Biochemist: The target is a bacterial glyoxalase: MSYDMMVFDPAVAPRDAAAFLEWYDAQTEWSEKHEYDDPAVSVPALQAWFAAIVEHFPPMNGPLADDEDDRPEVTDYSVGQHVIYASFADSVAENAHGLVQVLANAHQVGFFDASGDGAIVFPDGTVVVPE

The starting antibody Fv, with each chain numbered sequentially, is: VH: EVQLVQSGAEVKKPGESLKISCKGSGYTFTDYMIGWVRQMPGKGLEWMGDILPIIDKTYYSEKFKVQVTISADKSISTAYLQWSSLKASDTAMYYCARTPLSNGFPIDYWGQGTLVTVSS VL: DIVMTQTPLSLSVTPGQPASISCRSSQSIQSSYGLNSLHWYLQKPGQSPQLLIYEVSNRFEGVPDRFSGSGSGTDFTLKISRVEAEDVGVYYCMQYDRTKLTFGQGTKVEIK

Structural biologist: All structures and binding outcomes here are computed predictions, not measurements.

Biochemist: VH Asp31 grazes target Val102, VH Ser102 meets target Ala106, and VL Tyr33 lies against target Pro39 and Ala51. Does combining VH p.Asp31Ala and p.Ser102Leu with VL p.Tyr33Leu lose or gain affinity?

Structural biologist: It loses much predicted affinity. No reliable pose emerges, so the cause is unclear. The starting design remains the template, the best so far.

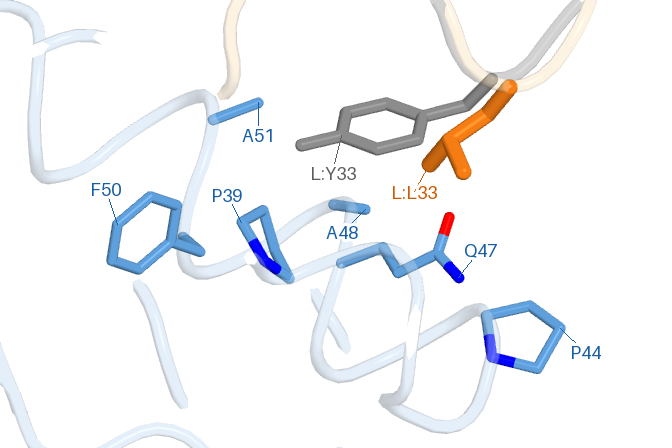
VL p.Tyr33Leu overlaid on the template's pose near target Pro39 and Ala51, with the old side chain gray, the new orange and target residues blue. These views use one predicted model apiece and draw its polar contacts as dashes; a bond that most other predictions lack is treated as absent in the text.

Biochemist: VH Tyr59 hydrogen-bonds to target His56. Does the antibody bind better with VH p.Tyr59Leu and p.Ser102Phe plus VL p.Tyr33Met?

Structural biologist: No, predicted binding is worse. The pose changes: VH Leu59 meets target Ala106, VH Phe102 target Asn95, and VL Met33 a patch around target Glu94. Losing the tyrosine contacts may unseat the original arrangement.

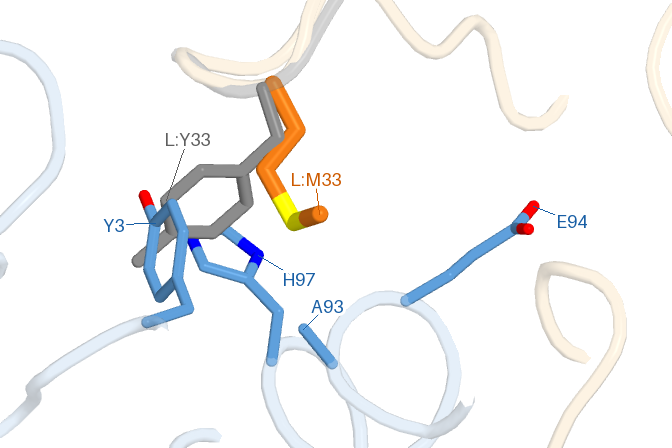
VL p.Tyr33Met near target Tyr3, Ala93, Glu94 and His97, with the template overlaid on the new pose.

Biochemist: VH Phe105 brushes target Ala52. Do VH p.Asp31Ser and p.Phe105Tyr with VL p.Tyr33Gly strengthen binding?

Structural biologist: No, modelled binding gets far weaker, with no dependable pose. Glycine plausibly forfeits the packing that VL Tyr33's ring supplies.

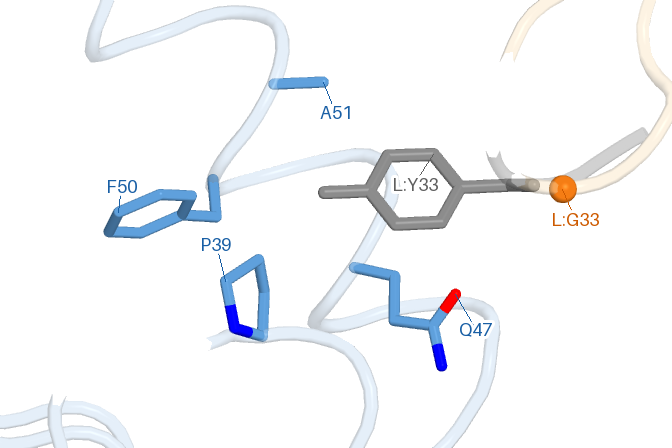
VL p.Tyr33Gly overlaid on the template's pose near target Pro39 and Ala51.

Biochemist: VH Lys57 sits near target Arg71, a like charge. Is affinity lost or gained with VH p.Lys57Arg and p.Ser102Asp plus VL p.Tyr33Trp?

Structural biologist: A large loss is predicted. Without a trustworthy pose, contacts cannot explain it.

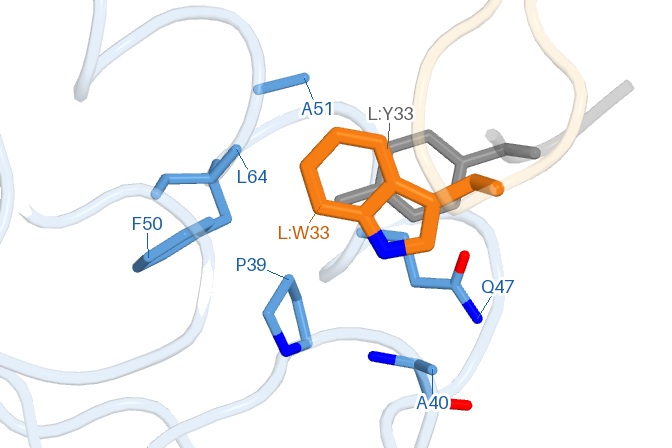
VL p.Tyr33Trp beside target Pro39, Gln47 and Ala51.

Biochemist: VL Tyr96 and Thr99 both touch target Glu55, the tyrosine with a hydrogen bond. Is binding better with VH p.Ser102Thr plus VL p.Tyr96Arg and p.Thr99Gly?

Structural biologist: No, it is computed to be far worse. VH Thr102 keeps target Ala106 and hydrogen-bonds to target His107, but both new VL residues disengage, while VL Arg98 settles against target Glu55. An opposite charge apparently cannot replace the original fit around that glutamate.

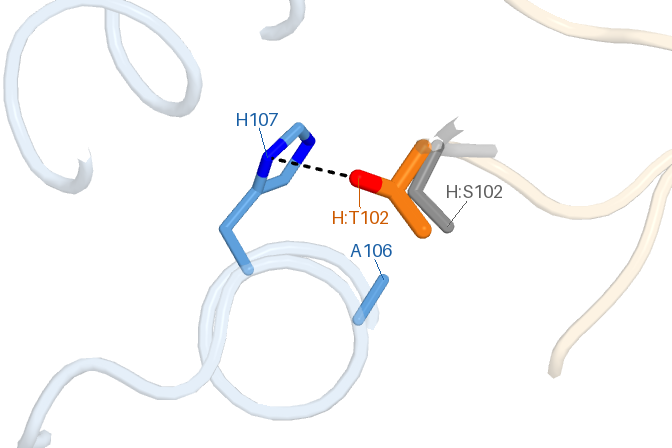
VH p.Ser102Thr beside target Ala106 and His107.

Biochemist: VH Ile55 nestles among target His56, Asn95 and Leu99. Do VH p.Ile55Val and p.Ser102Gly with VL p.Tyr96Gln strengthen binding?

Structural biologist: No, expected binding weakens greatly, and no convincing pose appears. Shrinking these side chains together may remove too much packing.

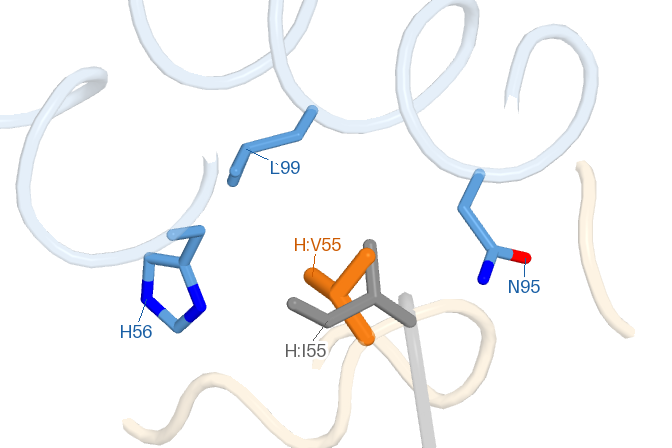
VH p.Ile55Val beside target His56, Asn95 and Leu99.

Biochemist: VH Met33 has no lasting target contact. Does the mutant with VH p.Met33Ala, p.Lys57Arg and p.Phe105Tyr lose or gain affinity?

Structural biologist: It gains predicted affinity and becomes the template. VH Arg57 forms a salt bridge with target Glu73 and hydrogen-bonds to target His56's backbone. VH Ala33 makes no steady contact, and VH Tyr105 skims target Ala52 and His107. Arginine's longer reach and forked donor group probably help, but no mutation is isolated, and both Arg57 and Tyr105 also occur in earlier losing mutants.

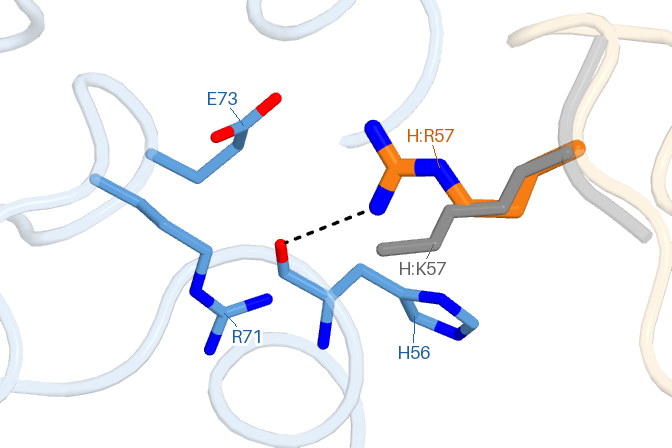
VH p.Lys57Arg beside target His56, Arg71 and Glu73.

Biochemist: VH Ile54 rests on target Gly98 and Val102, and VH Ser102 now hydrogen-bonds to target Ala106's backbone. Does this template bind better with VH p.Ile54Val and p.Ser102Thr plus VL p.Tyr96Arg?

Structural biologist: No, far worse in the prediction. VH Val54 keeps its partners and adds target Leu99, but VH Thr102 trades target Ala106 for His107. VL Arg96 again leaves target Glu55 as VL Arg98 moves in. The lost hydrogen bonds are likely contributors.

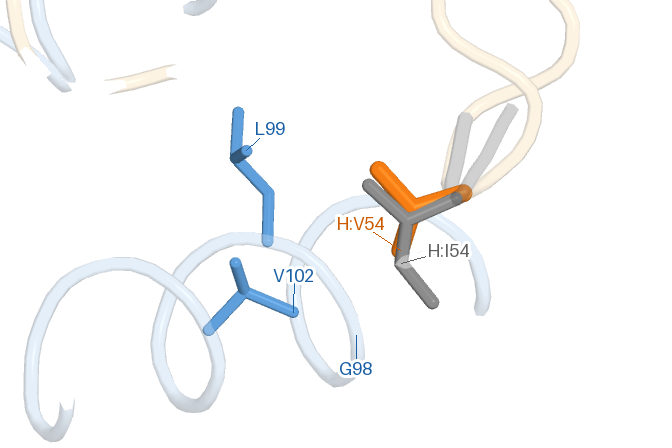
VH p.Ile54Val beside target Gly98, Leu99 and Val102.

Biochemist: VH Ile55 and Tyr59 both contact target His56. Do VH p.Ile55Tyr, p.Tyr59Ser and p.Ser102Val strengthen binding?

Structural biologist: No, predicted binding is much weaker, with no credible pose. Redistributing bulk around that histidine may spoil the fit.

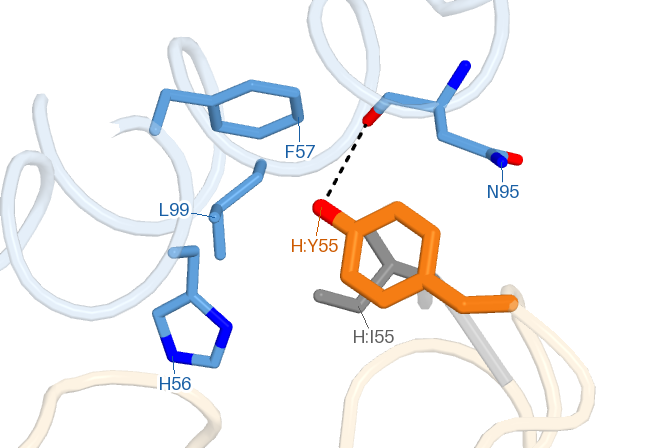
VH p.Ile55Tyr beside target His56, Asn95 and Leu99.

Biochemist: VH Arg57 pairs with target Glu73. Do VH p.Ile54Leu, p.Arg57Tyr and p.Tyr59Asn bring a loss or gain of affinity?

Structural biologist: A large computed loss. VH Leu54 retains target Gly98 and Val102, but VH Tyr57 merely leans on target His56, which VH Asn59 and Leu52 no longer hold. Giving up the salt bridge and loosening the grip on the histidine probably both matter.

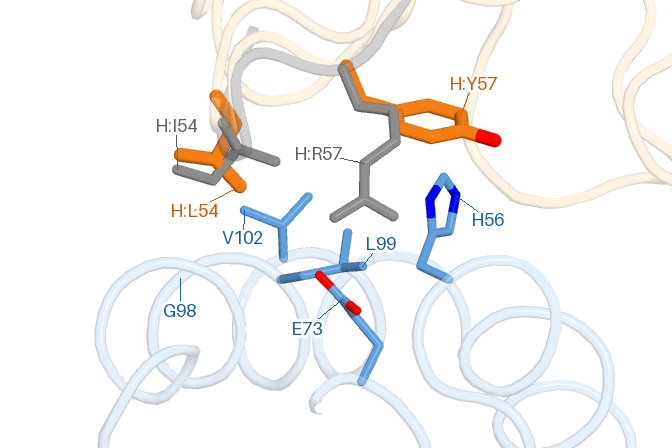
VH p.Ile54Leu and p.Arg57Tyr beside target His56, Glu73, Gly98 and Val102.

Biochemist: In the template, VH Leu52 touches target His56. Is binding better with VH p.Leu52Ile and p.Ser102Ile plus VL p.Thr99Ser?

Structural biologist: No, modelled binding is far worse, and the pose is uncertain. Isoleucine cannot make serine's side-chain hydrogen bond, though the conservative mutations could also hurt.

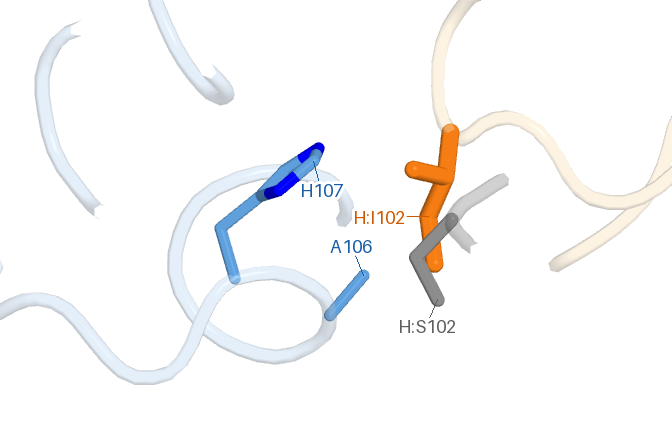
VH p.Ser102Ile beside target Ala106 and His107.

Biochemist: VL Arg98 grazes target Glu55, and VL Tyr33 now also reaches target Gln47. Does VH p.Ile54Gln with VL p.Tyr33Trp and p.Arg98Lys strengthen binding?

Structural biologist: No, expected binding falls sharply, without a reliable pose. Polar glutamine may suit the nonpolar patch around target Val102 poorly.

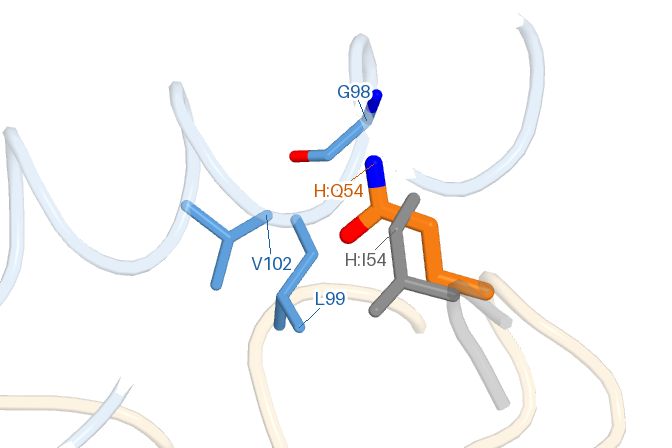
VH p.Ile54Gln overlaid on the template's pose near target Gly98, Leu99 and Val102.

Biochemist: VH Leu52 and Ile55 share target His56. Is affinity lost or gained with VH p.Leu52Asn and p.Ile55Trp plus VL p.Tyr33Leu?

Structural biologist: Much predicted affinity is lost, and no pose is dependable. Added polarity and bulk might disrupt the aliphatic packing against the histidine.

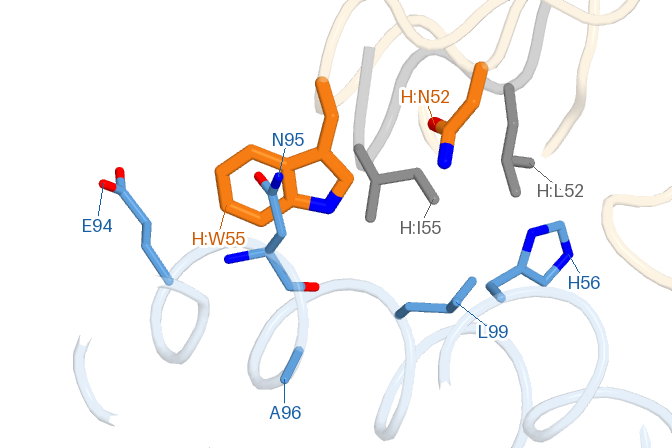
VH p.Ile55Trp and p.Leu52Asn overlaid on the template's pose near target His56, Asn95 and Leu99.

Biochemist: VH Ile55 also covers target Leu99. Does the antibody bind better with VH p.Ile55Thr plus VL p.Tyr33Ser and p.Arg98His?

Structural biologist: No, it is predicted to bind far worse, in another pose. VH Thr55 meets target Asp38, VL Ser33 brushes target Glu29, and VL His98 touches target Ser31 and hydrogen-bonds to the flanking backbone. These contacts apparently cannot repay the lost hydrophobic packing.

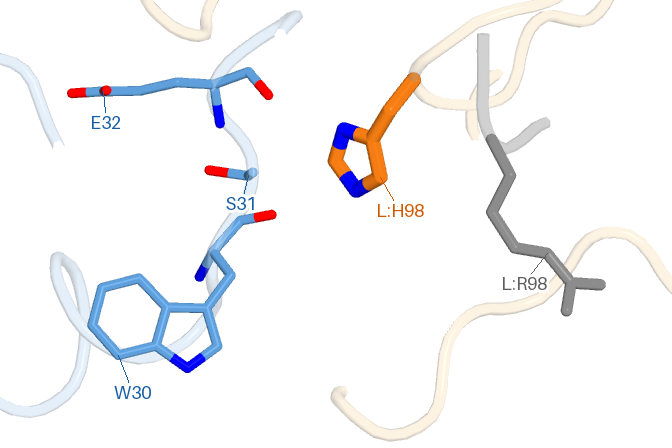
VL p.Arg98His near target Trp30, Ser31 and Glu32, with the template overlaid on the new pose.

Biochemist: VH Thr58, VL Asn36 and VL Leu101 lack steady target contacts. Does VH p.Thr58Ser with VL p.Asn36Ile and p.Leu101Arg strengthen binding?

Structural biologist: Yes, predicted binding strengthens, and this becomes the template. None of the new residues engages the target steadily, but VH Leu52 gains target Leu99, VH Ile55's backbone hydrogen-bonds to target Asn95, and VH Arg57 presses against target Glu73. The effect may be indirect, through loop positioning, and no single mutation can take credit.

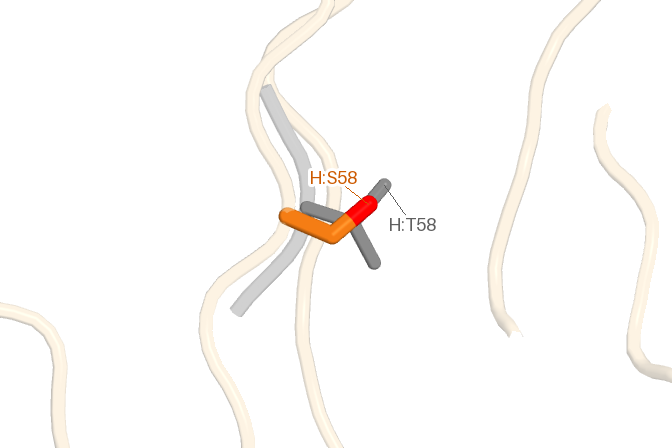
VH p.Thr58Ser, with no target residue close enough to draw.

Biochemist: Which design is best overall?

Structural biologist: This one, predicted to bind far better than the start. It carries VH p.Met33Ala, p.Lys57Arg, p.Thr58Ser and p.Phe105Tyr, with VL p.Asn36Ile and p.Leu101Arg: VH: EVQLVQSGAEVKKPGESLKISCKGSGYTFTDYAIGWVRQMPGKGLEWMGDILPIIDRSYYSEKFKVQVTISADKSISTAYLQWSSLKASDTAMYYCARTPLSNGYPIDYWGQGTLVTVSS VL: DIVMTQTPLSLSVTPGQPASISCRSSQSIQSSYGLISLHWYLQKPGQSPQLLIYEVSNRFEGVPDRFSGSGSGTDFTLKISRVEAEDVGVYYCMQYDRTKRTFGQGTKVEIK

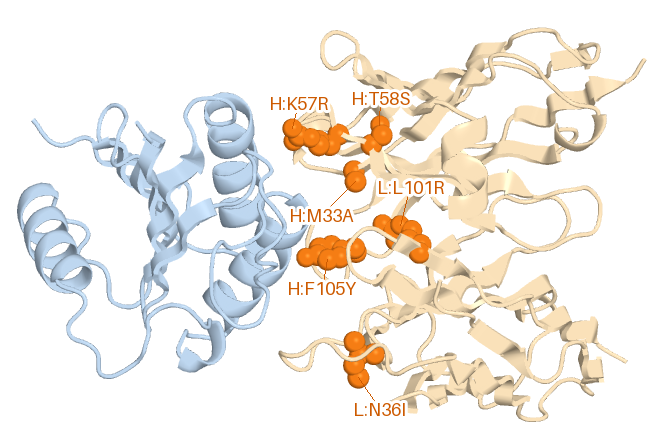
The final complex, with the target pale blue, the antibody pale orange and side chains that differ from the start as orange spheres.

Biochemist: What does this target want from a binder?

Structural biologist: The predictions favor aliphatic VH Leu52, Ile54 and Ile55 against the helical surface formed by target His56, Gly98, Leu99 and Val102. Around them, they favor polar anchors: VH Arg57 for target Glu73, VH Tyr59 for target His56, and VL Tyr96, supported by Thr99, for target Glu55. VH Leu101 covers target Leu103, small VH Ser102 fits against target Ala106, and VL Tyr33 lays its ring on target Pro39.

They disfavor replacing VH Ile55, VH Ser102 or those tyrosines, even with an arginine that promises a charge pair. Because the mutations come in groups, these preferences are inferences. Both predicted gains keep the established contacts and change residues that are peripheral or poorly paired.